Reshaping a minibinder against a DUF1254 protein

The starting design was a 63-residue minibinder with four strands and a helix, its sheet laid against a DUF1254 domain-containing protein from Desulforapulum autotrophicum. All structures and binding effects here were computed, not measured.

Target: MPSSIAIFFNAVKIDAFGKLCHHKKPTTIEKQNVVRMNRDTLYSNGVFDFDAAPLTINMPDPGQRFMSLQVIFQDHYTVDVVYAPGLQAYTREKVGTRYAYHIFRTLADPQNLDDLKAANTLQDAIKVE

Starting design: DNMEVHLFSATEVDRDGNTIRTTAYFVVRDGKRWLRRVDEWTLPSGETATTTSWMDLEEMLSQ

Folding the sequences together gives this model.
Amino acid sequence: MPSSIAIFFNAVKIDAFGKLCHHKKPTTIEKQNVVRMNRDTLYSNGVFDFDAAPLTINMPDPGQRFMSLQVIFQDHYTVDVVYAPGLQAYTREKVGTRYAYHIFRTLADPQNLDDLKAANTLQDAIKVE
Amino acid sequence: DNMEVHLFSATEVDRDGNTIRTTAYFVVRDGKRWLRRVDEWTLPSGETATTTSWMDLEEMLSQ
Repeated sequence: MPSSIAIFFNAVKIDAFGKLCHHKKPTTIEKQNVVRMNRDTLYSNGVFDFDAAPLTINMPDPGQRFMSLQVIFQDHYTVDVVYAPGLQAYTREKVGTRYAYHIFRTLADPQNLDDLKAANTLQDAIKVE
Repeated sequence: DNMEVHLFSATEVDRDGNTIRTTAYFVVRDGKRWLRRVDEWTLPSGETATTTSWMDLEEMLSQ
């Protein structure tokens, strides 16, 4: 049975591999009967080909700010979660699959422009090999 | 061809004790590809909030 993650990887254009893309604007919050939180998650995403090269990720020190990395491996049975700061290395041998989807989450206050700018600076500080 | 497939679900806890449960879907609609994420926040008090985002896959994977 092809996994849902395999369908995703087959749909991704090969020229987009090996790049980190930052989403720097707050998302829309759908409210029901809950007060809006002063929290939003800013995403940074990348798809990496471990047959092409190993990968090193260096997350900056976010101070008190939440920043995490989720790694979804091609087989979708393995999900790794790592929190900033720190260096993470991924190789074909360690990962066991050709592709992985890397998702970073950086917490921001969507109603505070200075806080949002600080979060964007941290997104830009994520180093990819 | 329209489709929606589950990619992953993950749970994280931030430093304030809030639980963040993320469910992500790959969506194809009218030839356009999207990543849809639903983040459900649960505060230590038990209060919840939900954030839904639609990200253009091309934008997500490009500079």

Binder L7 and F26 rested on a target helix around target F8, while the binder's own F8 lay against target I72 and I103. Binder E12 and D39 formed salt bridges with target R105, as did binder D14 and D16 with target R39. Below, residues belong to the binder unless marked as the target's. Each variant was made from the incumbent, the best design so far, and compared with it.

The first variant carried L7->V and E12->I, and predicted affinity held steady. In the first strand, valine kept target F8 but no longer reached target I5. Isoleucine retained only target F66, giving up hydrogen bonds to target S68 and Q70 and the salt bridge to target R105. New contacts, including R15 with target Q64, may have compensated. The starting design remained the incumbent.

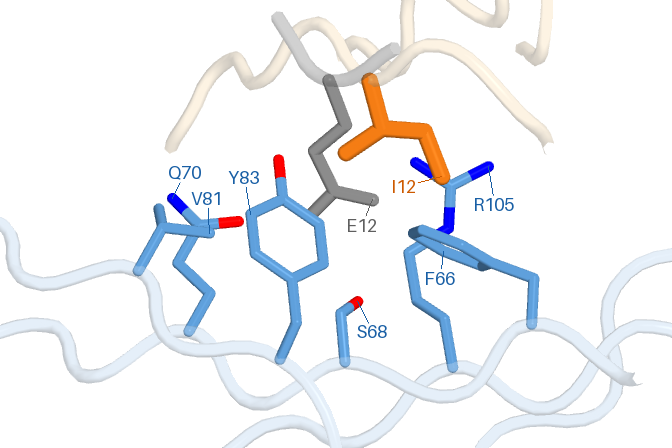
E12->I near target F66, S68, Q70 and R105, with the old side chain gray, the new one orange and target residues blue. Each close-up shows one of several predicted models, with close polar atoms joined by dashes; the text counts only contacts that most of the models share.

The pair W41->E and M60->G was predicted to reduce affinity. W41 had covered target M37, R39 and L107, whereas M60 only grazed the target. No reliable pose emerged, but glutamate plausibly sacrificed the ring's broad packing surface, and glycine may have loosened the binder's helix.

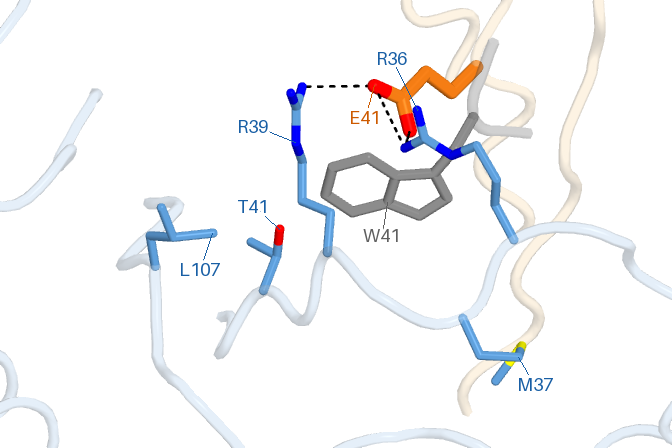
W41->E beside target M37, R39 and L107.

The short version for L7->F, T52->D and M55->Y was that binding was expected to worsen. L7 had met target I5 and F8, M55 had met target H23, and T52 had skimmed target E30. Two bulkier rings may have crowded their sites, or aspartate repelled the target's glutamate, but the variant could not be placed well enough to tell.

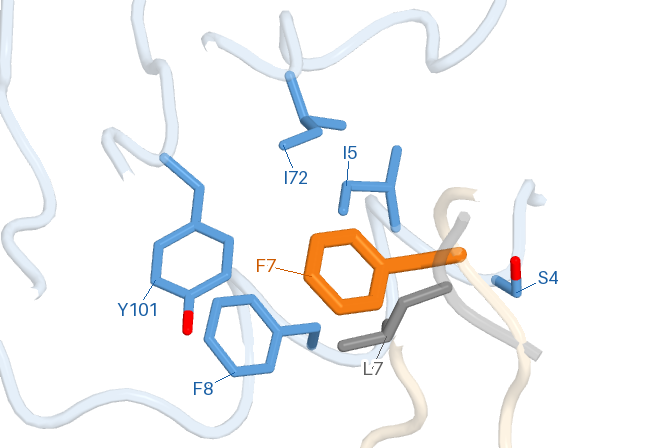
L7->F, overlaid on the earlier pose, near target S4, I5 and F8.

With T22->S and E59->Q, predicted affinity fell. T22, in the second strand, had hydrogen-bonded to target R105, while E59 had no lasting partner. Serine keeps the hydroxyl but lacks the branching that favors a strand, a tentative explanation since the new pose was uncertain.

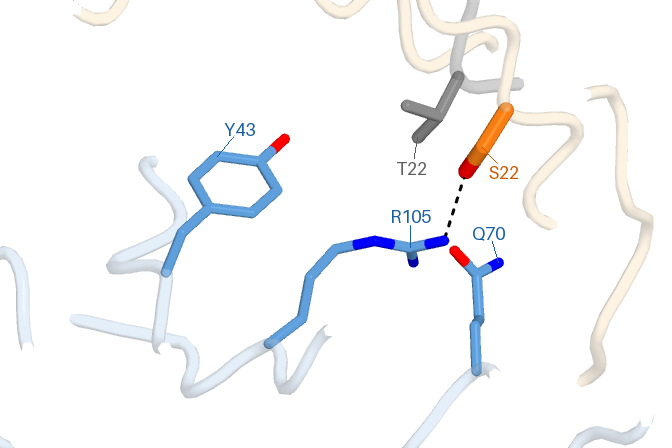
T22->S near target Y43, Q70 and R105.

Together, F8->K, I20->T and D39->A were computed to weaken binding, and gave no dependable pose. Lysine put a charge where a ring had met hydrophobic target I72 and I103. Threonine offered less surface to target F66 and R105, and alanine could not repeat aspartate's bonds to target Y43 and R105. Any of these could have contributed.

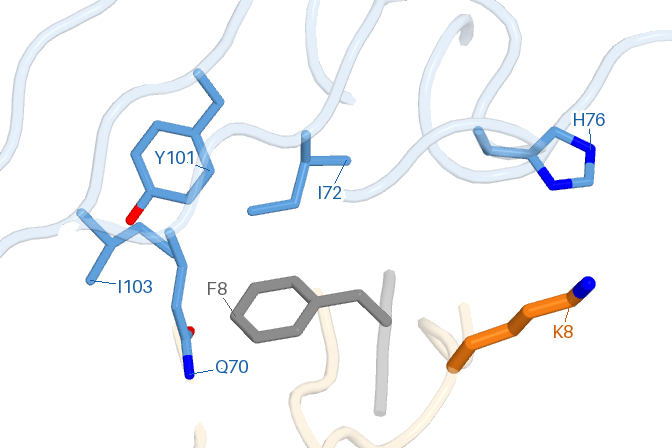
F8->K, overlaid on the earlier pose, near target Q70, I72 and I103.

For D39->I, E40->K and W41->Y, the forecast was worse binding. In this stretch of the third strand, E40 had no steady contact, but its neighbors did. Removing the acid facing target R105 and shrinking the ring on target M37 and L107 seemed the likelier causes, though the complex was left unresolved.

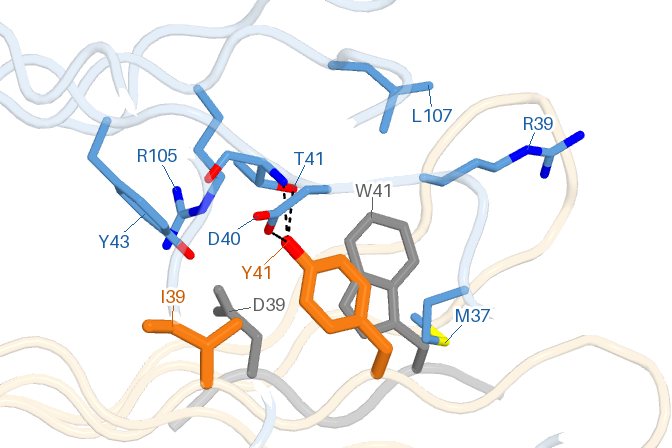
W41->Y and D39->I near target M37, Y43, R105 and L107.

The binder was next modified through E12->P and D16->E, and its predicted affinity dropped. No trustworthy arrangement was found. Since isoleucine had been tolerated at position 12, proline's disruption of the strand was a better suspect than the lost charge. Lengthening D16 may also have disturbed its salt bridge to target R39.

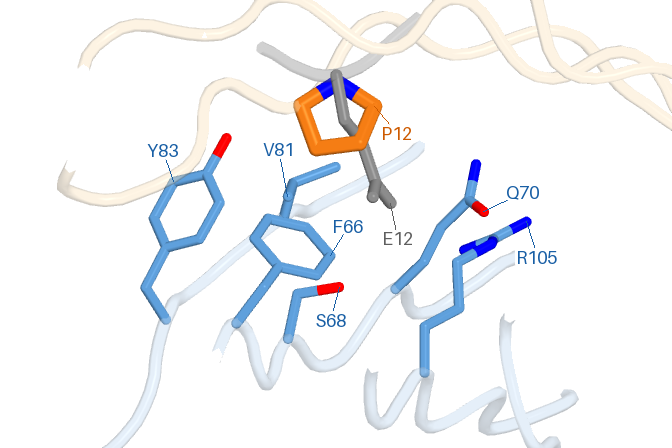
E12->P near target F66, S68, Q70 and R105.

The changes F8->Q, E12->R and E59->I were modelled as affinity-reducing. The binding geometry was unclear, but arginine would bring a positive charge toward target R105, and glutamine would offer target I72 and I103 a polar partner in place of a ring. E59 had no regular contact to lose.

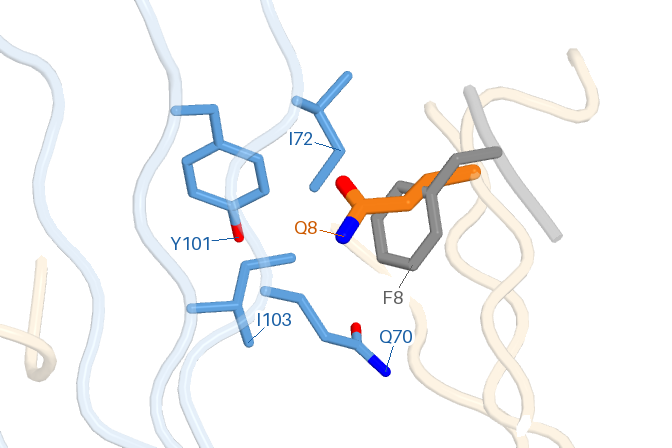
F8->Q, overlaid on the earlier pose, near target Q70, I72 and I103.

In brief, L7->Q, F26->Y and L35->F were expected to bind worse. The first two added polar groups where the binder had met nonpolar target I5, I7, F8 and A11, and the third added bulk against target Y101. Burying unpaired polar groups may have been costly, although there was no firm pose to confirm it.

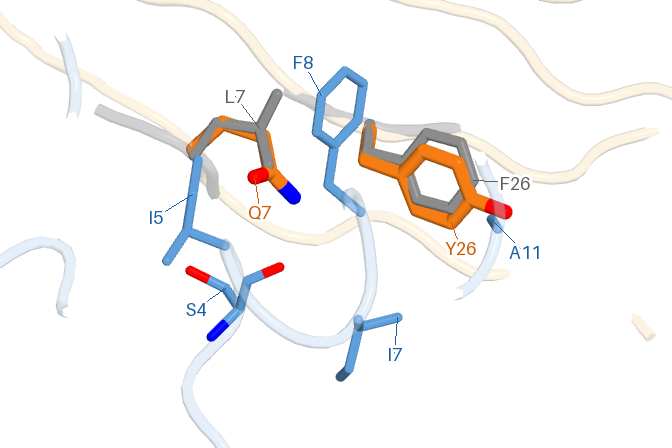
F26->Y and L7->Q, overlaid on the earlier pose, near target I5, I7, F8 and A11.

With F8->Y, W34->Y and M55->L, predicted affinity rose sharply. Y8 kept a ring on target I72, traded target I103 for target V79, and hydrogen-bonded to target Q70. Tyrosine thus appeared to suit a hydrophobic patch with a polar rim, supplying the ring that lysine and glutamine had lacked. L55 held target H23 and added target Y43, while position 34 had no steady contact before or after. Elsewhere, the V13 backbone bonded to target Y83, R33 paired with target D15, and R37 bonded to target Q70. No single change could take the credit, and all three passed into the new incumbent.

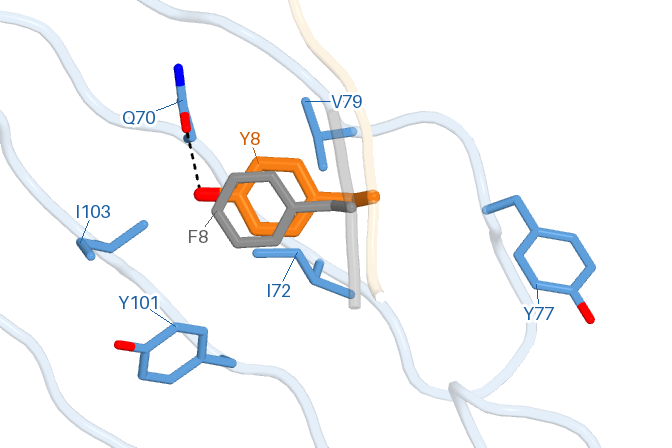
F8->Y near target Q70, I72, V79 and I103.

The pair R33->Y and A49->R was predicted to reduce affinity greatly. R33 had bonded to the backbone of target A11 and formed a salt bridge with target D15, whereas A49 only brushed target N33. Tyrosine's inability to make that salt bridge was a plausible cause, though the variant found no convincing placement.

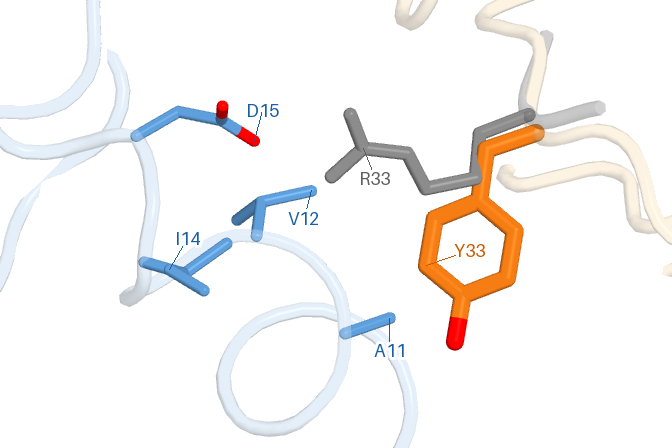
R33->Y, overlaid on the earlier pose, near target A11 and D15.

The short version for F26->L, R33->H and L43->V was much worse predicted binding. L26 kept target I7 but lost target F8 and A11. H33 touched target A11 without either of arginine's polar bonds, and V43 let go of target R36. Y8 also lost its bond to target Q70. The three smaller side chains seemed to lack the reach of the originals.

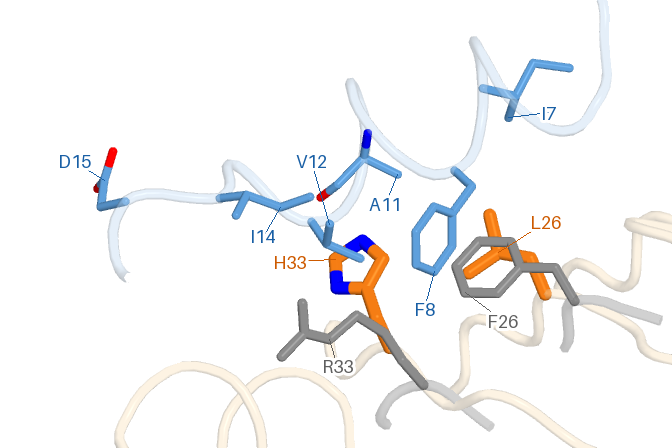
F26->L and R33->H near target I7, F8, A11 and D15.

When the binder took on E12->Y, S53->T and D56->M, its computed affinity fell steeply. E12 had bonded to target S68, Q70 and R105, S53 had bonded to target Y43, and D56 had scarcely met target H23. A large ring may have fitted poorly at position 12, but without a credible pose the other changes could not be excluded.

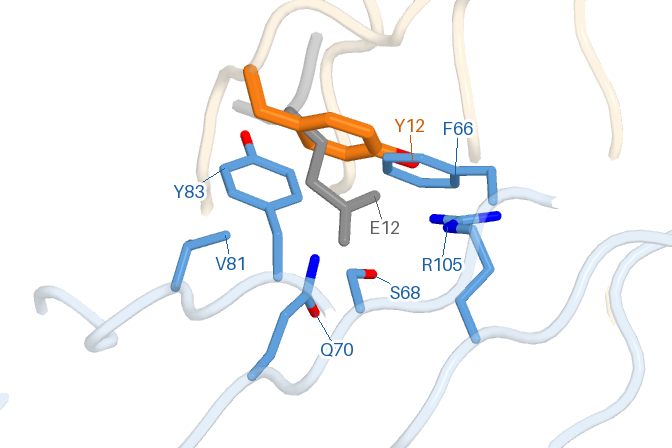
E12->Y, overlaid on the earlier pose, near target S68, Q70 and R105.

The changes T11->S and R37->L were predicted to enhance affinity. Position 11 grazed target V81 and Y83 both before and after. R37 had contacted target Y43, Q70 and I103, but held its positive charge close to target R105. Leucine kept only target Y43, so relief of repulsion may have outweighed the lost contacts. In the fourth strand, T52 gained a backbone hydrogen bond with target I29, while S53 lost its bond to target Y43. Neither change was tested alone, and both entered the new incumbent.

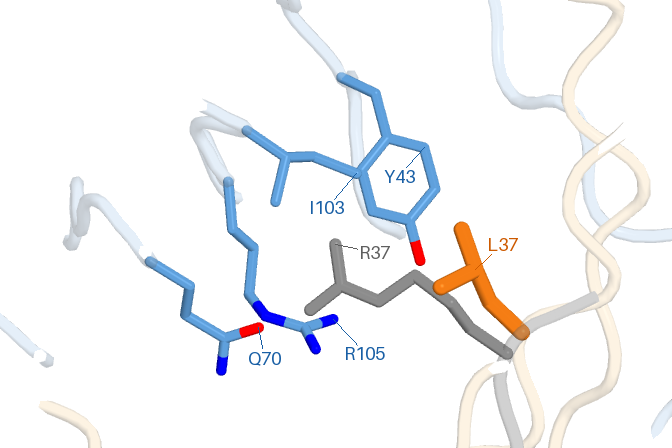
R37->L near target Y43, Q70, I103 and R105.

For A24->G, E40->K and A49->R, the forecast was essentially unchanged binding. Positions 24 and 40 made no steady contact, and R49 kept target M37 while exchanging target N33 for target V35. This tolerance suggested that E40->K and A49->R had not driven the earlier losses, although the background now differed. The incumbent stayed.

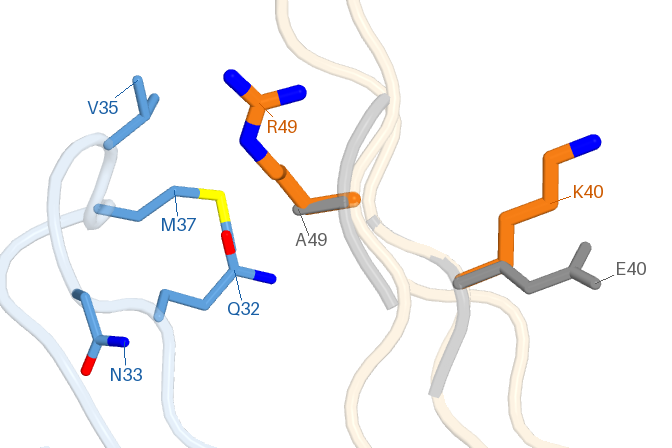
A49->R and E40->K, with target Q32, N33, V35 and M37.

With L7->V, V13->W and D56->H, predicted affinity fell a long way. V7 lost hold of the target helix, and nearby M3 and H6 lost target I7 and S4. W13 leaned on target F66 but lacked the backbone bond to target Y83, and H56 made no lasting contact. Because L7->V had been tolerated before, the bulky tryptophan may have helped shift the first strand.

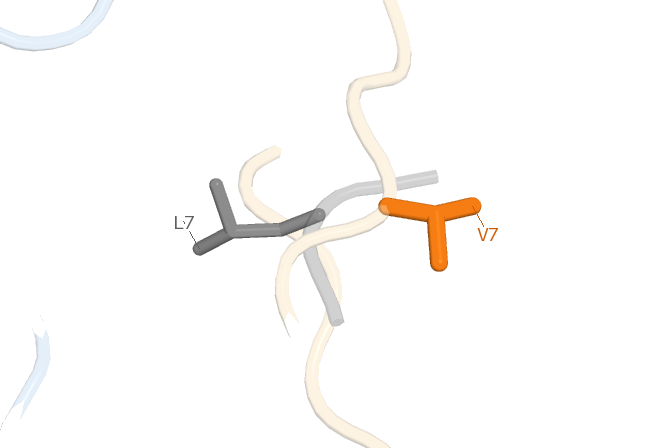
L7->V, with the old binder overlaid on the new pose and no target residue close enough to draw.

The pair A24->G and V28->I was computed to be affinity-neutral. Neither second-strand position engaged the target before or after. Added contacts from Y8 to target Q70 and from E47 to target V35 brought no evident benefit, and the incumbent was retained.

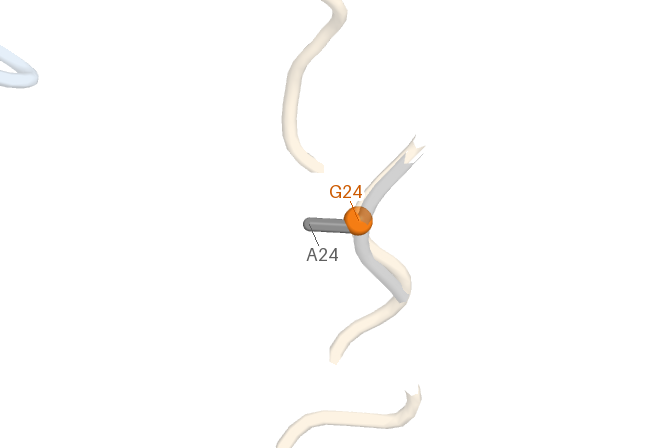
A24->G, with no target residue close enough to draw.

The best design therefore combined F8->Y, T11->S, W34->Y, R37->L and M55->L. Its interface was modelled with confidence, and it was predicted to bind far better than the start.

Final design: DNMEVHLYSASEVDRDGNTIRTTAYFVVRDGKRYLRLVDEWTLPSGETATTTSWLDLEEMLSQ

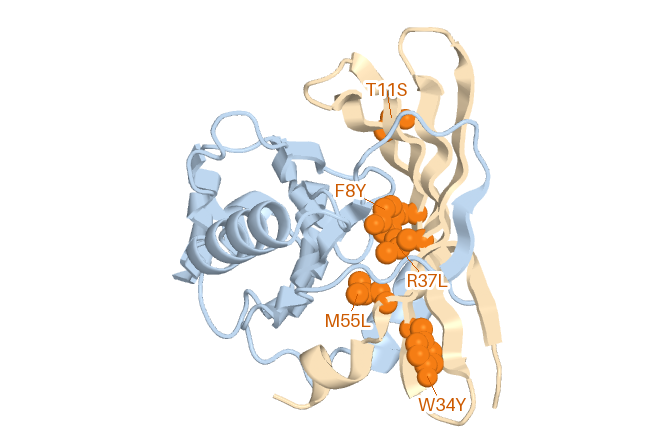
The final complex, with the target pale blue, the binder pale orange and side chains that differ from the start as orange spheres.

The predictions favored a binder with hydrophobic L7 and F26 on the target helix, a long cationic R33 reaching target D15, and a broad W41 over target M37 and L107. They favored tyrosine at position 8, offering both packing and a hydrogen bond, and leucines at 37 and 55 against target Y43. The best design kept acids at 12 and 39 and threonine at 22 around target R105, with acids at 14 and 16 facing target R39, although isoleucine was tolerated at 12. Backbone hydrogen bonds from the first and fourth strands completed the interface.

Since changes always came in groups, each preference remained an inference. With that caution, the predictions argued against positive charge near target R105, polar groups on the nonpolar face of the target helix, smaller side chains at 26, 33 and 41, and proline at 12 or bulky rings at 12 and 13.